# An antibody Fv against ribosomal protein uL24

The starting design is an antibody Fv modelled against a strand and nearby loops of large ribosomal subunit protein uL24 from Candidatus Saccharibacteria. All structures and outcomes here are computed predictions, and none is a laboratory measurement.

Target sequence: MKRIKTGDKVKIMTGSLKGKVAEVERLDGSRVYLKGIRQVERHYRATAYNQGGKRDVHLPIDISNVALLVDDKPTKVAYLINDTKKVRIAKLNKKEIK

Starting design: VH: QVQLQQSGPGLVKPSGTLSLTCAVSGASISDGDYLSWVRQSPGRGLEWIGGIISEDIAFYSPSLKSRVTMSVDQPKNQFSLHLTSVTAADTAVYYCARRYGGPRYWGQGTLVTVSS VL: DIQLTQSPSSLSVSVGDRVTITCRASQADRDALAWYQQKPGKAPKLLLYAASKLQSGVPSRFSGSGSGTDFTLTISSLQPEDFATYYCQHHGLLWFFGGGTKVEIK

Structure prediction before any mutation:
């Protein structure tokens, strides 16, 4: 089970984007795609072999570089198997996340 | 088959520290475990002492919170109870318990008597 | 904190009787209620969890019902081995136990 899930609110903890808060749009392995973060439009020039155009590019941030926010504060996560499913417990407030 | 085996002294002097250990066999202590201690005074009901999810997250009964700590020794696959400043009121049978989803597993019980 | 009130505190019954034990929680919670059987000198034995789910190896004469704050353990036809003390437990991150119900021979 990953500590970060789609829909979580996170804070970027490193790099030029440090301190920015965003919602997780999706995950791909250790890569986290944040809504409105590192989303850019690239223009490809026309060549003899194809027509130019535009493309939307969404670059990820590594999961190790984001902090999960609960009550707008960073928290680490512990896990508990509740009946038949694994749930996340926020260390900050000792409550289930989500 | 998961089994919980308790160990520790059955006699503790007043003002001393009660220390018990619970060894888990048949499964490894891991994420998702809830490891707990419960006591029962002679002829009385069950009283929850506390539970631990990880070394950093423990929950304790409010009445015992100031005197109790719990720990996990993951290499030895064991967890422990420490209760300080004991009095005769702490005389009870002490049980360790493990919850992993629906099932609960209980130790055999240890009678601890607080007496001079 | 959740207070659990078990009723009755004791029962005097005969083999074959239908036994009903109630457990009332002071507040509702998302986590479910468990029932235990305990015989003298032994650790508690889990009978039911999640209010009504029967633990493996427990006879089908044991059943549980209820939700919210009111829960019931039923033994449909008491057997000689069922004379024991029964406890309800509310579980989650904190554990709370009822006061117990002693079921004894009439």
């Amino acid at each position: 089970m990953k500590r970060i899930k789609t829909g979580d609110k996170v804070k970027i903890m490193t790099g030029s984007l440090k301190g920015k808060v965003a919602e997780v749009e999706r995950l791909d392995g250790s890569r986290v795609y944040l809504k409105g973060i590192r989303q850019v439009e690239r223009h490809y020039r026309a060549t003899a072999y194809n027509q130019g155009g535009k493309r939307d590019v969404h670059l990820p941030i590594d999961i190790s570089n984001v902090a999960l926010l609960v009550d707008d504060k960073p928290t680490k996560v512990a896990y508990l198997i509740n009946d038949t499913k694994k749930v996340r417990i926020a260390k900050l407030n000792k409550k289930e996340i989500k | 088959q998961v089994q919980l085996q308790q160990s520790g002294p059955g006699l503790v002097k007043p003002s001393g520290t009660l220390s018990l250990t619970c060894a888990v066999s048949g499964a490894s202590i891991s994420d998702g475990d809830y490891l707990s201690w419960v006591r029962q005074s002679p002829g009385r009901g069950l009283e929850w002492i506390g539970g631990i999810i990880s070394e950093d997250i423990a929950f304790y009964s409010p009445s015992l919170k100031s005197r109790v700590t719990m720990s996990v020794d993951q290499p030895k696959n064991q967890f422990s109870l420490h209760l300080t400043s004991v009095t005769a009121a702490d005389t009870a049978v002490y049980y360790c318990a493990r919850r992993y989803g629906g099932p609960r597993y209980w130790g055999q019980g240890t009678l601890v008597t607080v007496s001079s | 904190d959740i207070q659990l009130t078990q009723s009755p505190s004791s029962l005097s019954v005969s083999v074959g009787d239908r036994v009903t034990i109630t457990c009332r929680a002071s507040q509702a919670d998302r986590d479910a209620l468990a029932w235990y059987q305990q015989k003298p000198g032994k650790a508690p034995k889990l009978l039911l969890y999640a209010a009504s789910k029967l633990q493996s190896g427990v006879p089908s004469r044991f059943s549980g019902s209820g939700s919210g704050t009111d829960f019931t353990l039923t033994i449909s036809s008491l057997q000689p081995e069922d004379f024991a003390t029964y406890y309800c437990q509310h579980h989650g991150l904190l554990w709370f136990f009822g006061g117990g119900t002693k079921v004894e021979i009439k």

Numbering is sequential along each chain, and binder residues are marked VH or VL.

VH G32 and G101 form backbone hydrogen bonds with target I81, while VH Y100 and Y34 rest against target I81 and L80. VH R99 hydrogen-bonds to target N82 and forms a salt bridge with D83. CDR-H2 meets target K91 and K94, VL L93 lies against target I89, and VL R30 pairs with target E96. Each design below is compared with the parent sequence, the best so far.

## VH I57->Y/F59->R

What does VH I57->Y/F59->R do in CDR-H2? Predicted binding is reduced. In the parent, these residues lean on target K91 and K94, whereas the variant cannot be placed reliably. Arginine may be repelled by the lysines, though the tyrosine could also be responsible.

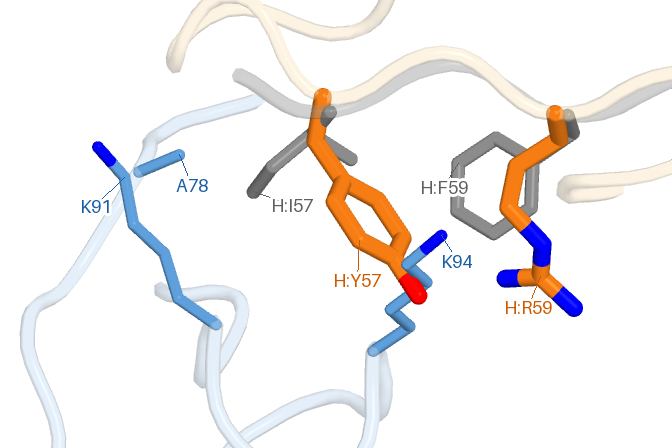
VH I57->Y/F59->R is laid onto the parent's pose near target A78, K91 and K94, with old side chains gray, new ones orange and target residues blue. Throughout, dashed lines are the polar contacts of just the one model drawn; the text goes by what most predictions agree on, which may be fewer bonds.

## VH G32->F/D56->Q

How does VH G32->F/D56->Q fare? Predicted binding is essentially unchanged. In CDR-H1, VH F32 trades glycine's backbone bond to target I81 for contact with Y79, L80, I81 and K86. VH Q56 gives up the salt bridge to target K91, and VH R99 loses its bridge to target D83. Added packing may offset the lost polar bonds.

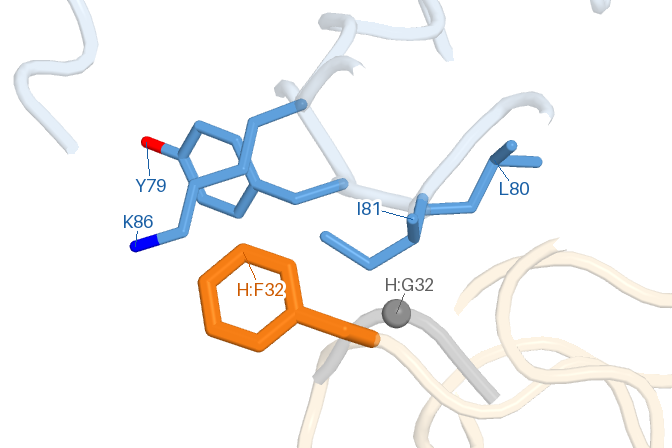
VH G32->F is shown with target Y79, L80, I81 and K86.

## VH Y100->L

What follows from VH Y100->L in CDR-H3? It scores level with the parent sequence. Leucine sits against target I81 as tyrosine does, suggesting that this nonpolar contact needs no aromatic ring.

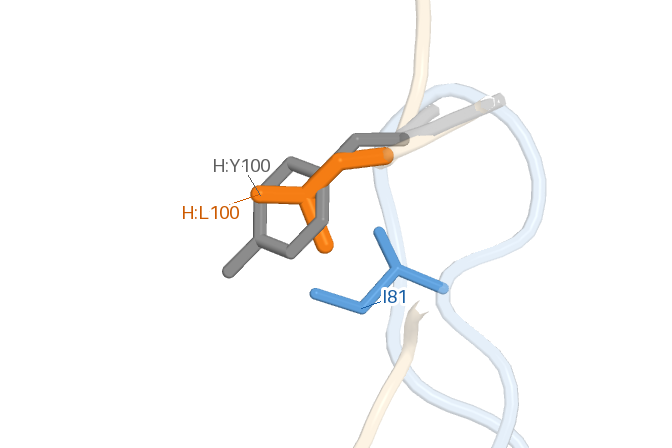
VH Y100->L is shown with target I81.

## VH G32->M / VL H91->N

How does VH G32->M / VL H91->N compare? It is expected to be a stronger binder and becomes the parent sequence. VH M32 replaces a backbone bond with packing against target I81. In CDR-L3, histidine only grazes target D83, but asparagine's amide hydrogen-bonds to it. VL D31 gains contact with target T84, while VH R99 loses its salt bridge. The new bond plausibly helps, but neither mutation is tested alone.

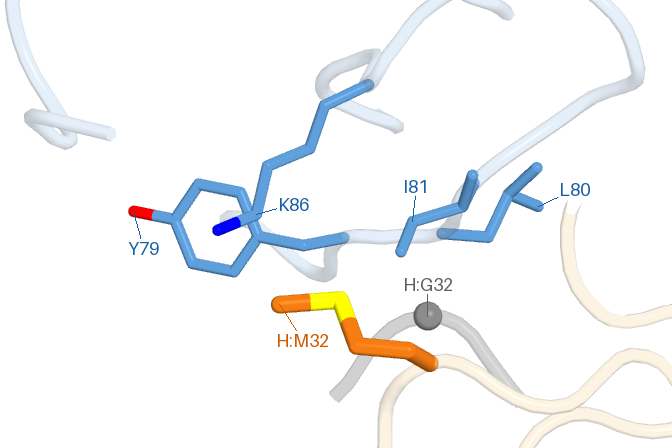
VH G32->M is shown with target Y79, L80, I81 and K86.

## VH R99->T/Y100->F

What happens with VH R99->T/Y100->F? The design scores below the parent, and its placement is uncertain. In the parent, VH R99 skims target L80 through D83 and VH Y100 contacts target I81. Since leucine is tolerated at VH 100, losing the long arginine is the likelier cause, though this is unproven.

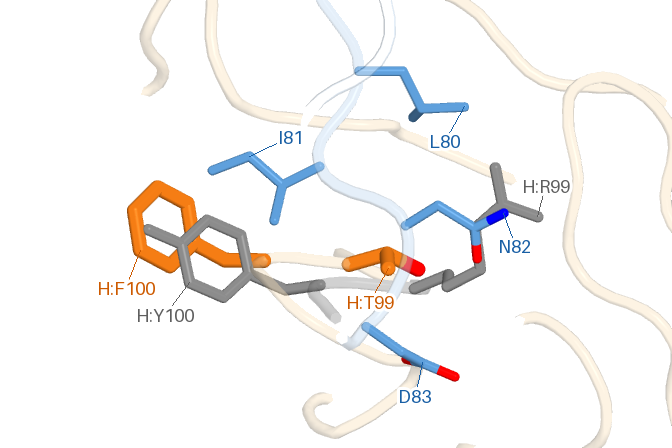
VH R99->T/Y100->F is shown with target L80, I81, N82 and D83.

## VL A50->Y

What is the effect of VL A50->Y in CDR-L2? Predicted binding is sharply reduced. Alanine brushes target D83 and T84, and with tyrosine no dependable pose emerges. There may be too little room for a ring beside this loop.

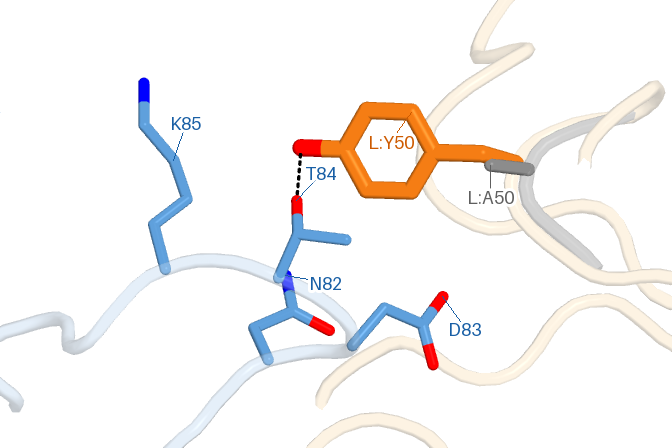
VL A50->Y is shown with target N82, D83, T84 and K85.

## VH R104->H / VL L93->D

Where does VH R104->H / VL L93->D land? It is expected to be a weaker binder, with no well-defined pose. In the parent, VH R104 forms a salt bridge with target D83 and VL L93 covers target I89. Histidine is shorter and mostly neutral, and aspartate is a poor partner for isoleucine, so either could contribute.

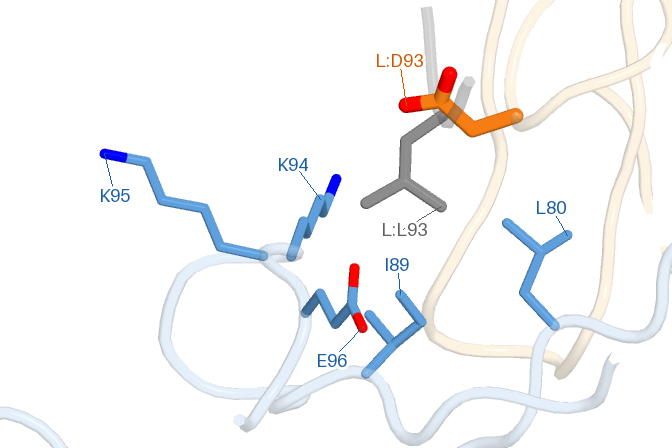
VL L93->D is shown with target L80, I89, K94, K95 and E96.

## VH I57->L/F59->N

How does VH I57->L/F59->N perform? It scores far below the parent and cannot be positioned with confidence. In the parent, VH I57 lies along target K91 and K94, and VH F59 along K94. Lysine's hydrocarbon stem offers a nonpolar surface, which may call for isoleucine's shape, the ring, or both.

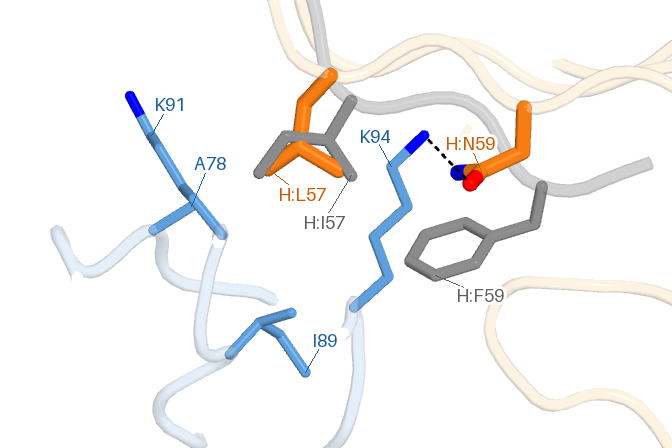
VH I57->L/F59->N is shown with target A78, I89, K91 and K94.

## VH G101->V/R104->K

What comes of VH G101->V/R104->K? The design is expected to be a much weaker binder, and its pose is unresolved. The parent's VH G101 lightly contacts target I81, N82 and D83, where valine might crowd the backbone. Lysine keeps the charge of VH R104 but may not reproduce its forked grip on target D83.

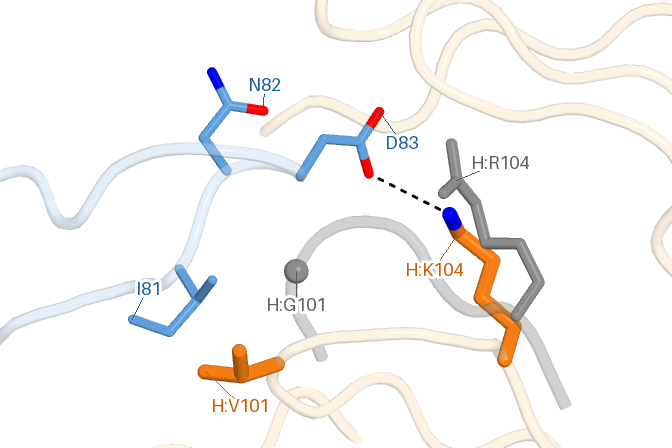
VH G101->V/R104->K is shown with target I81, N82 and D83.

## VH F59->Y

What does VH F59->Y change? Predicted binding is improved, and this design becomes the parent sequence. The ring stays against target K94, and the residue now also hydrogen-bonds to that lysine's backbone, presumably through its hydroxyl. The gain belongs to this single mutation.

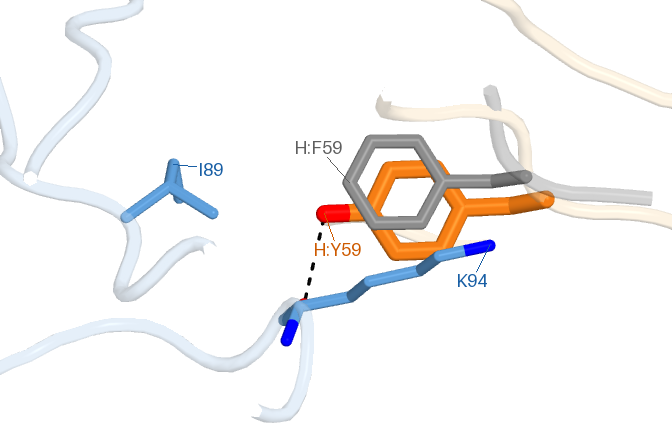
VH F59->Y is shown with target I89 and K94.

## VH D56->Q / VL D31->L

How does VH D56->Q / VL D31->L turn out? It scores about the same as the parent. VH 56 loses its faint contacts with target K91 and K94, and VL 31 leaves target T84 to graze D83. Possibly in compensation, VH M32 takes over target L80 from VH Y34 and forms a backbone bond with target I81, while VH E55 meets target K91.

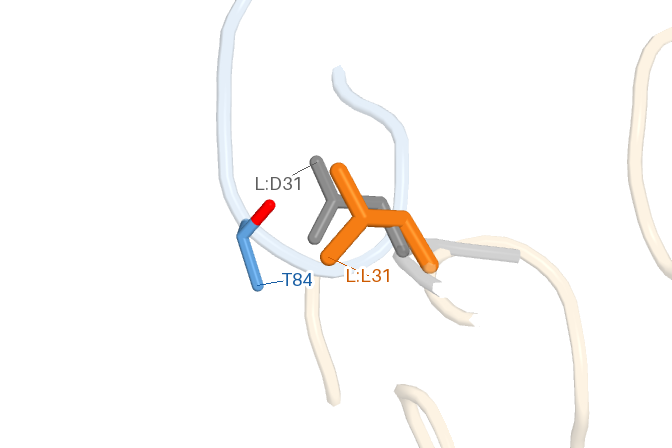
VL D31->L is shown with target T84.

## VH M32->G/Y100->R

What results from VH M32->G/Y100->R? It scores above the parent sequence and replaces it. Methionine's contacts with target Y79, I81 and K86 give way to glycine's backbone bonds with Y79 and I81. VH R100 keeps the contact with target I81, while VH I53 and VL L93 lose theirs with target L80 and I89. Backbone pairing along the strand may explain the gain, but the arginine could share the credit.

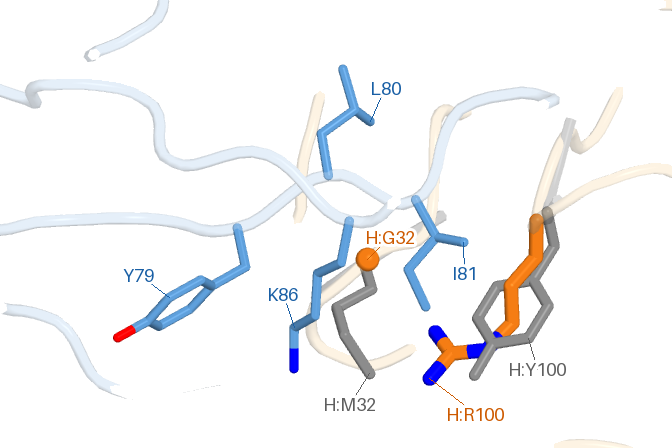
VH M32->G/Y100->R is shown with target Y79, L80, I81 and K86.

## VH E55->D

What about VH E55->D in CDR-H2? Predicted binding is little changed. The shorter acid no longer stays against target K91, while VH I53 regains target L80. The glutamate's contact appears dispensable.

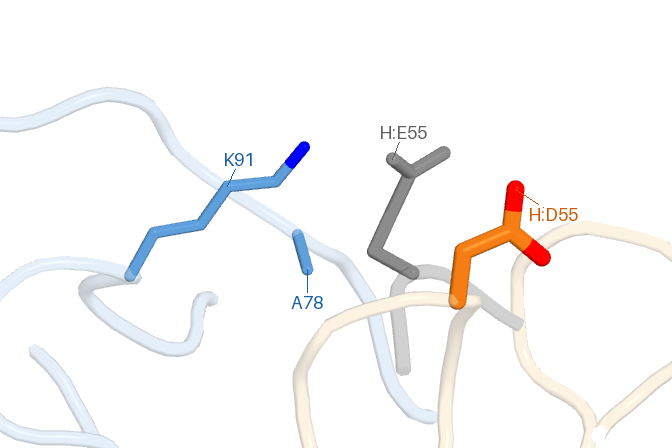
VH E55->D is shown with target A78 and K91.

## VH D31->Y/G102->Y

What does VH D31->Y/G102->Y bring? Predicted binding is greatly reduced. VH 31 goes from grazing target Y79 to lying against Y79 and K86, with a hydrogen bond to K86, and VH I53 gains target L80. VH 102 still only brushes target D83. However, VH R99, VL D31 and VL Y49 lose their contacts with target N82, T84 and D83, respectively. The added bulk may dislodge this loop.

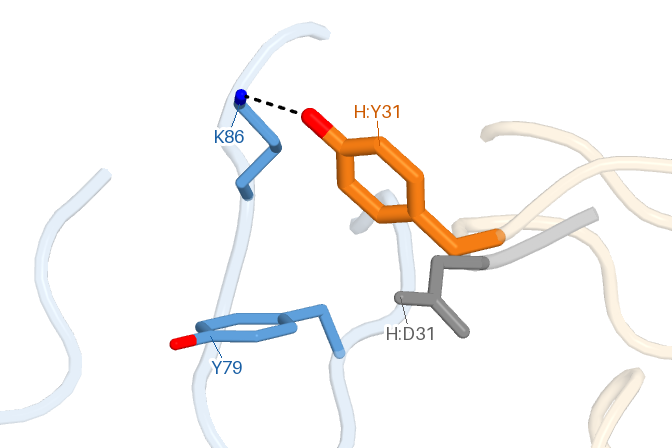
VH D31->Y is shown with target Y79 and K86.

## VL D31->E/A32->Y

How does VL D31->E/A32->Y in CDR-L1 compare? The design scores alongside the parent. VL 31 exchanges close contact with target T84 for glancing contact with T84 and K85. At VL 32, alanine has no persistent partner and tyrosine just reaches target N82 and E96, apparently too lightly to matter.

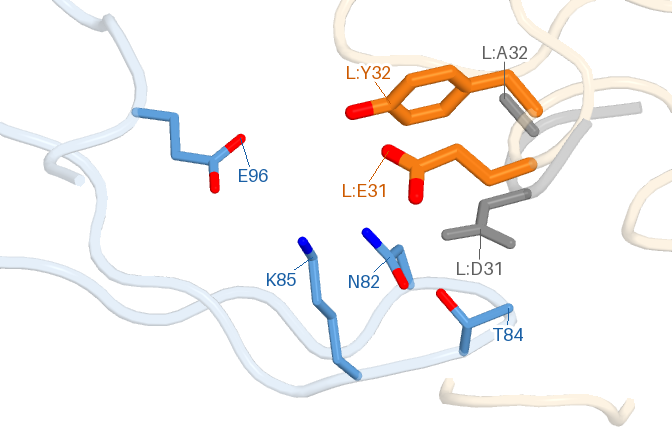
VL D31->E/A32->Y is shown with target N82, T84, K85 and E96.

## What the target wants from a binder

The best design carries VH F59->Y/Y100->R and VL H91->N, with VH 32 back to glycine. It is expected to be a much stronger binder than the starting design, and its modelled interface is moderately confident.

Final design: VH: QVQLQQSGPGLVKPSGTLSLTCAVSGASISDGDYLSWVRQSPGRGLEWIGGIISEDIAYYSPSLKSRVTMSVDQPKNQFSLHLTSVTAADTAVYYCARRRGGPRYWGQGTLVTVSS VL: DIQLTQSPSSLSVSVGDRVTITCRASQADRDALAWYQQKPGKAPKLLLYAASKLQSGVPSRFSGSGSGTDFTLTISSLQPEDFATYYCQHNGLLWFFGGGTKVEIK

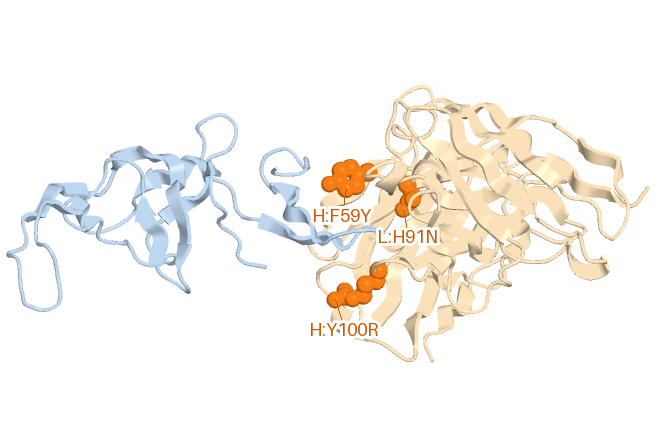
The final complex shows the target in pale blue, the binder in pale orange and side chains that differ from the start as orange spheres.

Along the target's Y79 to I81 strand, the predictions favor backbone pairing through glycines at VH 32 and 101, although VH 32 also accommodates larger residues. VH Y34 covers target L80, and tyrosine, leucine or arginine at VH 100 can cover target I81.

Around target D83, they favor hydrogen-bond donors and positive charge, supplied by VL N91 and VH R104, with VH R99, VL Y49 and VL D31 lining the loop. At target K91 and K94, they favor nonpolar contact from VH I57 and an aromatic ring at VH 59, preferably tyrosine. VH 55, VH 56 and VL 31 appear more forgiving.

The predictions argue against tyrosine at VL 50. Because the other losses come from paired mutations, they warn more tentatively against enlarging VH G101, G102 or D31, replacing VH R99, R104 or I57, removing the ring at VH 59, or putting an acid at VL 93.